On the face of the target considered here stands a single tryptophan, the only one the site offers. It sits on a helix, and two phenylalanines from a β-strand lie in the same patch, so a binder meets a broad aromatic surface with polar residues around it. The target is an ABC transporter from Bifidobacterium, possibly one domain of it; proteins of this family use ATP to move substances across membranes. The binder is a nanobody, a single antibody domain that makes contact mainly through its loops (CDRs).

Structures and outcomes alike are computed: the effects below are likely, but no experiment has verified them.

Target sequence: MISKIALISERSMRDLVYADDGSGESNIDFLFNMQTPEGRPWPHELTVHVEIRPEKAPNDSEPVFSADVCYAVAFSGEKVSDKLTPEMLADLWPYVRPELVVQLRRYDLSSAILPLSIGFEAGGHR

Starting binder sequence: QVQLQESGGGLVQPGGSLRLSCAASGRIPSTSSMSWFRQAPGKEREFVAVALLGTGVRFYADSVQGRFTVSRDDAKNTVYLQMNSLKPEDTAVYYCAISFRGLVSGDYDYWGQGTQVTVSS

This is the structural model for those sequences.
């Protein structure tokens, strides 16, 4: 369970060719990297990298939107792995989504591609 | 009842490519996620990638960024893992898994039997 989280830094970019219709004709790729740096005030640092491409675009093409957001994170509980799991992604999403909504709106892009939650079942999170 | 069947594994040289498939039999709720995991001998199973069905949302482990892509074909109930620029450290048994609840903290509902990927010169 996340006990603390704070945004450290951010950057983003938009290519004007991107169509803002939210139709699902685009894919959004997320990369979460969790580190446990020594000598830092918080136990973990999370980097979230995001890329949006048209659905049919090659994966190695330049994204039409990209963002990096970085957080300091602390967890409560017995042990936290440095390896990112789907469960950790679901726990982090409520904190990541609002920041990405802000990033998209700065460029007049729709946030419709961002799901409201990754965990769909009510009561599945604590 | 859902059964998952992986295919597409094999032997490939470093720098090569493979495309894995995971076909699901049965009905798959639109709230589901389909994930790829891998396990090398003597190592813990690790997350590779996940696709949220019904959306274009995909997540990747740092170790595979820019090299692997997960995609889906809803008409075939199939998820793919395109693996490019393969390295010896990608050698593992690759498993697909499905959760009907998206990415919720907890166990996955079903797992495939796995397909071997070997990257060797």

Numbering runs sequentially along each chain, so binder positions may differ from standard antibody schemes. On the target, the tryptophan is Trp93, on a helical stretch with Pro86, Glu87, Leu89 and Ala90. The strand runs from Ser26 to Asn33 and includes Phe30 and Phe32. A loop from Ile113 to Ala122 adds Pro115, Ile118 and Phe120. The starting binder lays CDR2 along the strand and CDR3 near the helix and loop, while its framework residue Glu46 forms a salt bridge with target Lys83. This starting binder is the first baseline.

## Variant 1: p.Phe100Trp

Assuming the binder acquires p.Phe100Trp, the complex with the target is predicted to be less stable than the baseline. Phe100 is in CDR3 and has no lasting contact with the target. The model does not place Trp100 with confidence either, so the contacts leave the loss unexplained. The larger ring may simply be harder to accommodate. The baseline stays as it is.

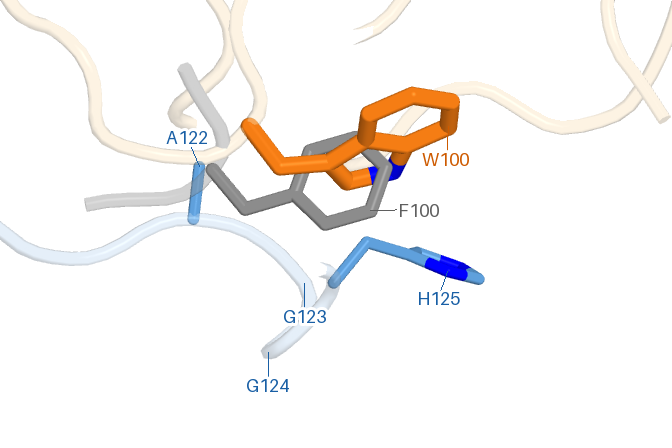
Close-up of p.Phe100Trp near target residues Ala122, Gly123, Gly124 and His125, with the old side chain gray, the new one orange and the target blue. Each close-up shows one of several predicted models, with close polar atoms joined by dashes; only those that persist from model to model count as bonds in the text.

## Variant 2: p.Arg58His/p.Val104Leu

If p.Arg58His/p.Val104Leu is introduced into the binder, binding to the target is predicted to stay about the same. In CDR2, Arg58 packs against target Asn27, pairs through its backbone with Ile28 and Phe30, and forms a salt bridge with Asp29. His58 keeps the packing and the backbone pairing, and makes a hydrogen bond to Asp29 in place of the salt bridge. In CDR3, Val104 only grazes the target, whereas Leu104 packs against Leu89 and Ile118 and bonds to the Ile118 backbone through its own. Histidine probably serves here because it, too, is polar enough to engage Asp29. The two effects cannot be separated, and the baseline is kept.

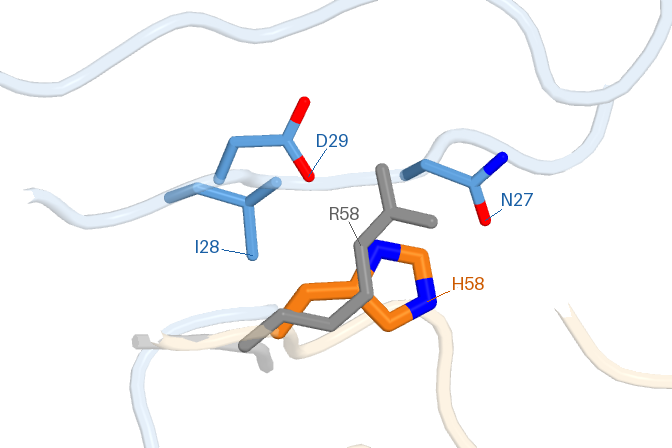
Close-up of p.Arg58His with target residues Asn27, Ile28 and Asp29.

## Variant 3: p.Phe59Asp

With p.Phe59Asp, the hold of the binder on the target is predicted to loosen greatly. Phe59, in CDR2, is the residue that meets Trp93, and it also packs against Phe30, Phe32, Leu89 and Ile118. Asp59 has no reliable modelled position. A likely reason is that a small, charged side chain is a poor replacement for an aromatic ring among nonpolar neighbors. The baseline does not change.

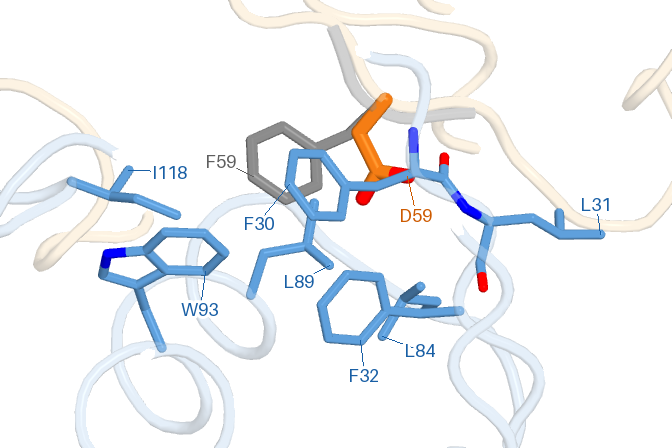
Close-up of p.Phe59Asp, laid onto the baseline's pose, with target residues Phe30, Phe32, Leu31, Leu84, Leu89, Trp93 and Ile118.

## Variant 4: p.Phe59Leu/p.Gly102Arg

The p.Phe59Leu/p.Gly102Arg variant's affinity probably sinks below that of the baseline. Phe59 faces the same aromatic patch as before, and Gly102, in CDR3, lightly touches target Ile118. Neither new side chain can be placed with confidence. Leucine is nonpolar but smaller than phenylalanine and has no ring, which may cost contact with the patch; the arginine could equally be to blame. Neither mutation is carried forward.

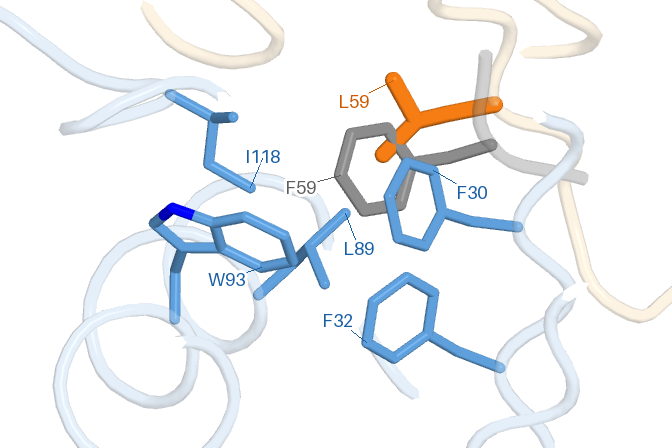
Close-up of p.Phe59Leu with target residues Phe30, Phe32, Leu89, Trp93 and Ile118.

## Variant 5: p.Gly56Asn/p.Val57Ser

Modeling suggests that, upon p.Gly56Asn/p.Val57Ser, the binder gains affinity for the target. Both positions are in CDR2, beside the target strand. Gly56 contributes only a backbone-to-backbone hydrogen bond with Ile28. Asn56 keeps it, while its side chain adds hydrogen bonds to the backbone of Gly24 and Ser26 and packs against Ser26 and Asn27. Val57 packs against Ile28, Phe30 and Pro115; Ser57 retains the last two. The added polar contacts of asparagine plausibly help, though the pair was changed together. Both mutations enter the new baseline.

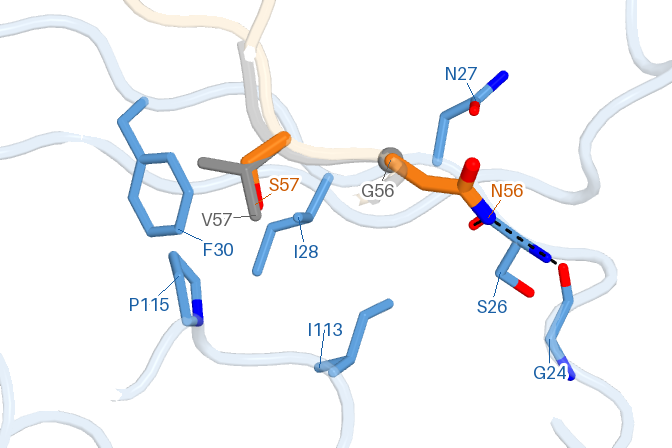
Close-up of p.Gly56Asn/p.Val57Ser with target residues Gly24, Ser26, Asn27, Ile28, Phe30, Ile113 and Pro115.

## Variant 6: p.Arg58Ile

It is the p.Arg58Ile variant whose binding to the target is assessed here, and that binding is predicted to be far weaker than that of the baseline. Arg58 still has its salt bridge with target Asp29, its packing on Asn27 and its backbone bonds to Ile28 and Phe30. Ile58 gets no dependable placement. Isoleucine has no charge or polar group to offer Asp29, which probably contributes to the loss. Arg58 remains in the baseline.

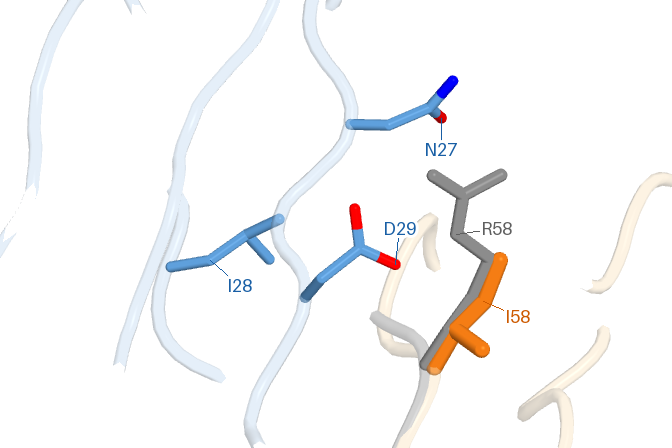
Close-up of p.Arg58Ile, laid onto the baseline's pose, with target residues Asn27, Ile28 and Asp29.

## Variant 7: p.Asn56Leu

Assuming the binder acquires p.Asn56Leu, the complex with the target is predicted to be less stable than the baseline. Asn56 holds the backbone of Gly24 and Ser26 through its side chain and pairs with Ile28 through its own backbone. Leu56 shows none of these hydrogen bonds and only packs against Gly24. Elsewhere, framework Gln65 loses its packing on target Leu31. The likely reason is that leucine's nonpolar side chain cannot form hydrogen bonds. Asn56 stays in the baseline.

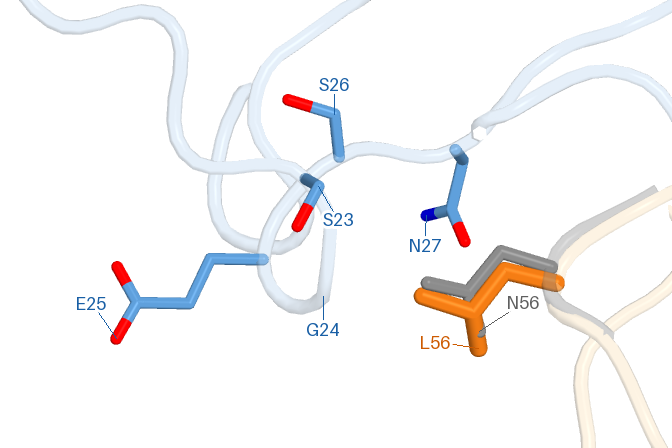
Close-up of p.Asn56Leu with target residues Ser23, Gly24, Glu25, Ser26 and Asn27.

## Variant 8: p.Leu52Gly

If p.Leu52Gly is introduced into the binder, binding to the target is predicted to weaken greatly. Leu52, in CDR2, packs against target Ile118. The model gives no trustworthy position for Gly52. Glycine has no side chain to cover a nonpolar residue such as Ile118, which may explain much of the drop. The baseline keeps Leu52.

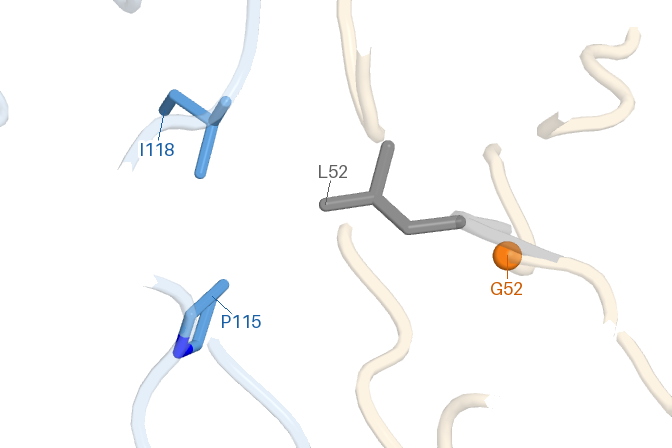
Close-up of p.Leu52Gly with target residues Pro115 and Ile118.

## Variant 9: p.Leu52Ile/p.Phe59Tyr

With p.Leu52Ile/p.Phe59Tyr, the hold of the binder on the target is predicted to loosen greatly. Leu52 packs on target Ile118, and Phe59 packs on that residue as well as on Phe30, Phe32, Leu89 and Trp93. Both replacements are modelled without a settled position. They are conservative: isoleucine remains nonpolar, and tyrosine remains aromatic. Tyrosine does add a hydroxyl group, which may sit badly among nonpolar residues, but the pair does not show which mutation does the damage. The baseline is unchanged.

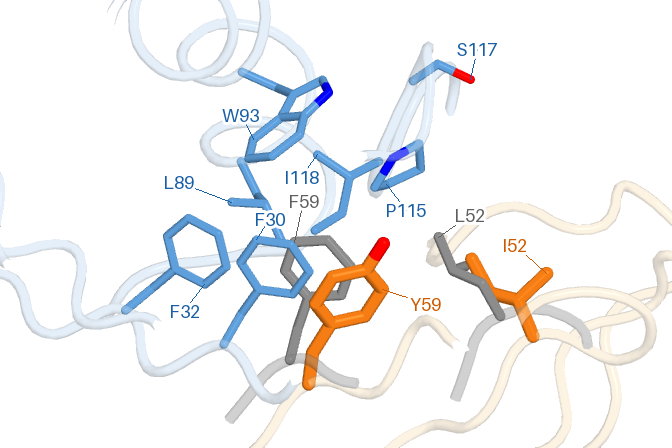
Close-up of p.Leu52Ile/p.Phe59Tyr with target residues Phe30, Phe32, Leu89, Trp93, Pro115, Ser117 and Ile118.

## Variant 10: p.Arg101Lys/p.Ser105Pro

The p.Arg101Lys/p.Ser105Pro variant's affinity probably stays level with that of the baseline. Both positions are in CDR3. Arg101 makes only slight contact with target residues Gly119 to Ala122; Lys101 packs against Phe120 and shares a backbone-to-backbone hydrogen bond with it. Ser105 packs against Glu87, and so does Pro105. Lysine keeps arginine's positive charge, which may be why the exchange is tolerated. Neither mutation is carried forward.

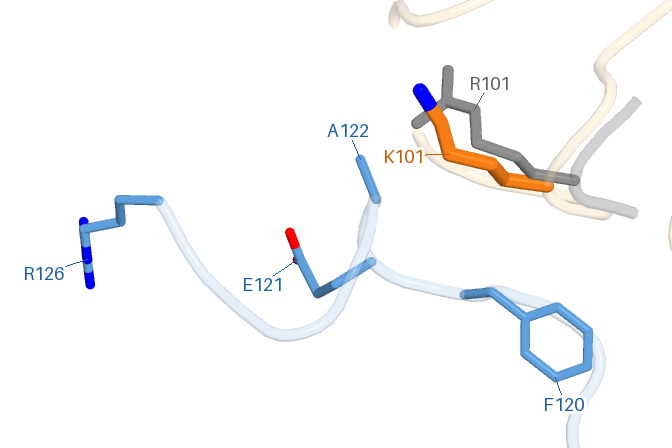
Close-up of p.Arg101Lys with target residues Phe120, Glu121, Ala122 and Arg126.

## Variant 11: p.Val104Gly

Modeling suggests that, upon p.Val104Gly, the binder gains a great deal of affinity for the target. Val104, in CDR3, lightly touches Pro86, Glu87, Ile118 and Gly119. Gly104 makes equally light contact with Pro86, Glu87 and Ala90, and Asn56 loses its packing on Ser26. These contacts do not explain so large a gain. Glycine's small size may suit this crowded spot, but that is only a guess. Gly104 joins the baseline, alongside Asn56 and Ser57.

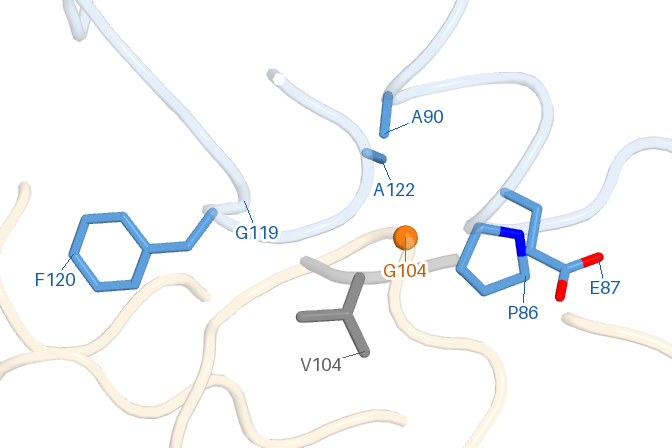
Close-up of p.Val104Gly with target residues Pro86, Glu87, Ala90, Gly119, Phe120 and Ala122.

## Variant 12: p.Arg58Val

It is the p.Arg58Val variant whose binding to the target is assessed here, and that binding is predicted to be far weaker than that of the baseline. Arg58 has kept its salt bridge with target Asp29, its packing on Asn27 and its backbone bonds to the strand. Val58 cannot be positioned reliably. Valine, being nonpolar, offers Asp29 neither charge nor hydrogen bond, a probable cause of the loss. The baseline retains Arg58.

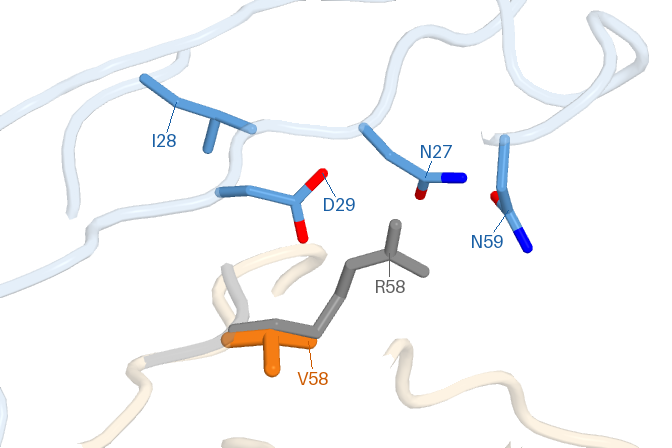
Close-up of p.Arg58Val, laid onto the baseline's pose, with target residues Asn27, Ile28, Asp29 and Asn59.

## Variant 13: p.Leu103Gln

Assuming the binder acquires p.Leu103Gln, the complex with the target is predicted to be far less stable than the baseline. Leu103, in CDR3, packs against Leu89 and Ile118 and pairs with the Ile118 backbone. Gln103 has no lasting contact with the target. Among framework residues, Asp62 gains a hydrogen bond to Asn33 while Tyr60 loses one to Asp29. Glutamine's polar side chain is probably a poor match for nonpolar Leu89 and Ile118. Leu103 stays in the baseline.

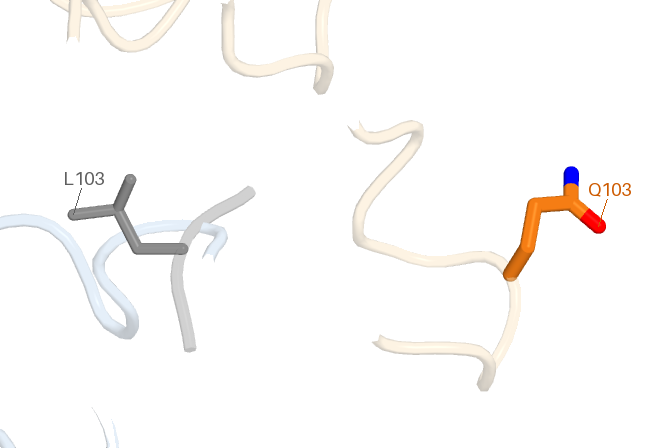
Close-up of p.Leu103Gln, with the baseline binder laid onto the variant's pose and no target residues drawn.

## Variant 14: p.Leu103Ile

If p.Leu103Ile is introduced into the binder, binding to the target is predicted to improve. Leu103 packs against target Leu89 and Ile118. Ile103 does the same, keeps the backbone hydrogen bond with Ile118, and also packs against Pro86. The extra nonpolar contact is a plausible source of the gain. Ile103 enters the new baseline.

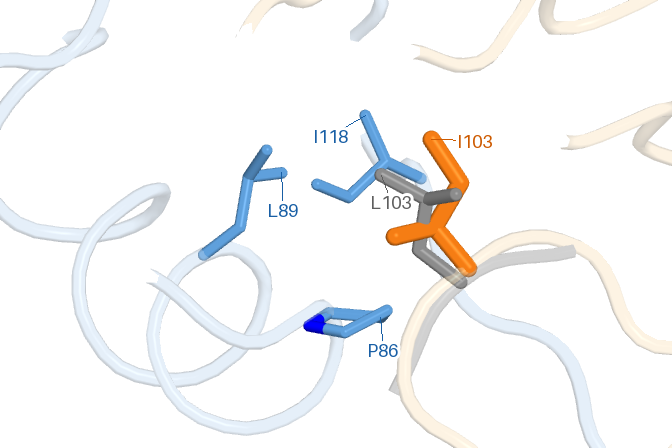
Close-up of p.Leu103Ile with target residues Pro86, Leu89 and Ile118.

## Variant 15: p.Phe59Tyr/p.Gly104Tyr

With p.Phe59Tyr/p.Gly104Tyr, the hold of the binder on the target is predicted to loosen greatly. In the current baseline, Phe59 packs against Phe30, Leu89, Trp93 and Ile118, and Gly104 brushes Pro86, Glu87 and Ala90. Neither tyrosine is placed with any certainty. Tyr104 is far bulkier than glycine and Tyr59 brings a polar group to a nonpolar patch; either could be responsible. The baseline remains in force.

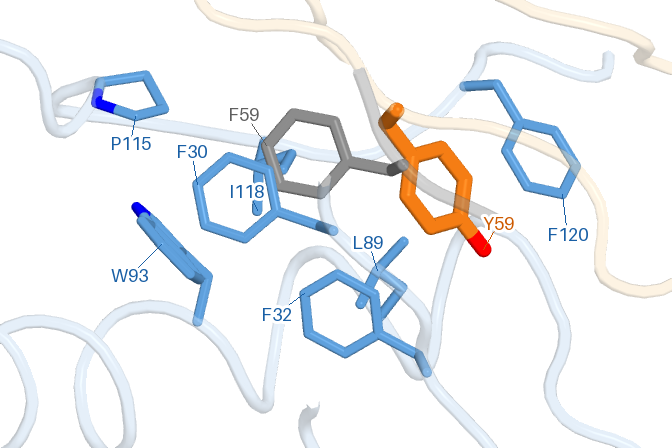
Close-up of p.Phe59Tyr with target residues Phe30, Phe32, Leu89, Trp93, Pro115, Ile118 and Phe120.

## Variant 16: p.Asn56Asp/p.Ile103Asp

The p.Asn56Asp/p.Ile103Asp variant's affinity probably sinks far below that of the baseline. Asn56 bonds through its side chain to the backbone of Ser26, packs on that residue and pairs with Ile28. Ile103 packs against Pro86, Leu89 and Ile118. The model finds no convincing position for either aspartate. A negative charge is likely unwelcome where Ile103 meets nonpolar residues, but the share of each mutation is unknown. Neither is adopted.

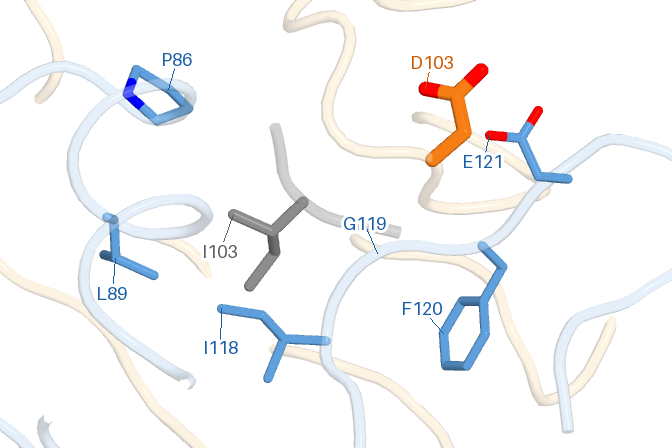
Close-up of p.Ile103Asp, laid onto the baseline's pose, with target residues Pro86, Leu89, Ile118, Gly119, Phe120 and Glu121.

## Variant 17: p.Gly102Glu/p.Ile103Leu

Modeling suggests that, upon p.Gly102Glu/p.Ile103Leu, the binder loses a great deal of affinity for the target. Gly102 lightly touches Ile118 and Phe120, and Ile103 packs against Pro86, Leu89 and Ile118. Both new residues lack steady contact with the target. Asn56 gains packing on Asn27 and Phe59 on Pro115, but Thr31, Tyr60 and Thr69 lose theirs on Phe120, Leu31 and Asn59. Leu103 served in an earlier baseline, so the charged Glu102, or its combination with Leu103, probably accounts for much of the fall. The baseline stands.

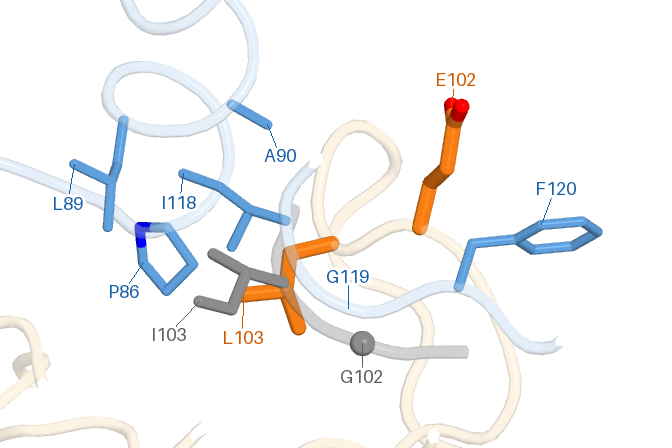
Close-up of p.Gly102Glu/p.Ile103Leu with target residues Pro86, Leu89, Ala90, Ile118, Gly119 and Phe120.

## The final design

The best design overall is the baseline established by p.Leu103Ile. It carries p.Gly56Asn/p.Val57Ser/p.Leu103Ile/p.Val104Gly and is predicted to bind far better than the starting binder.

Final binder sequence: QVQLQESGGGLVQPGGSLRLSCAASGRIPSTSSMSWFRQAPGKEREFVAVALLGTNSRFYADSVQGRFTVSRDDAKNTVYLQMNSLKPEDTAVYYCAISFRGIGSGDYDYWGQGTQVTVSS

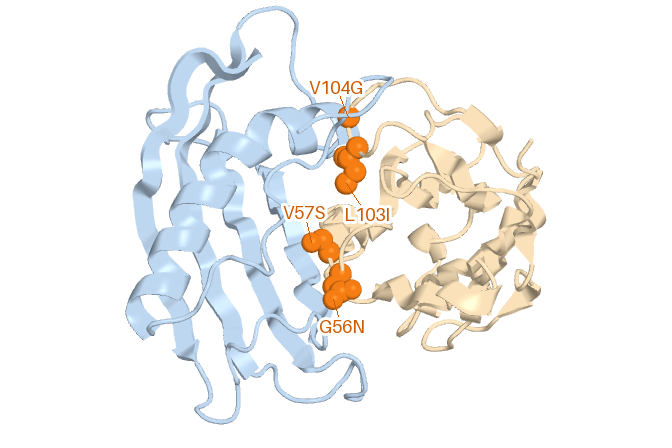
The whole final complex, with the target pale blue, the binder pale orange and the side chains that differ from the start shown as orange spheres.

## What this target wants from a binder

The predictions favor a nonpolar core flanked by polar contacts. At binder position 59, facing Trp93, Phe30, Leu89 and Ile118, they favor phenylalanine. Aspartate alone is heavily penalized; leucine and tyrosine appear only in losing pairs, so the case against them is less certain. Position 52 needs a nonpolar side chain against Ile118: glycine fails badly, while isoleucine was tried only together with Tyr59. Position 103 also calls for a nonpolar residue, with isoleucine preferred to leucine and glutamine strongly disfavored; aspartate fails in a pair.

Along the strand, position 58 should carry a side chain that can engage Asp29. Arginine does so, and histidine holds level in a pair, whereas isoleucine and valine lose heavily. Asparagine at position 56 is favored over leucine, in keeping with its hydrogen bonds to the target backbone. The merit of Ser57 on its own is unknown.

In the rest of CDR3, glycine at position 104 is strongly favored over valine, for reasons the contacts do not reveal. Glycine also looks safest at position 102, since arginine and glutamate both appear in losing pairs. Tryptophan at position 100 is best avoided. Positions 101 and 105 seem more forgiving: lysine and proline together change little.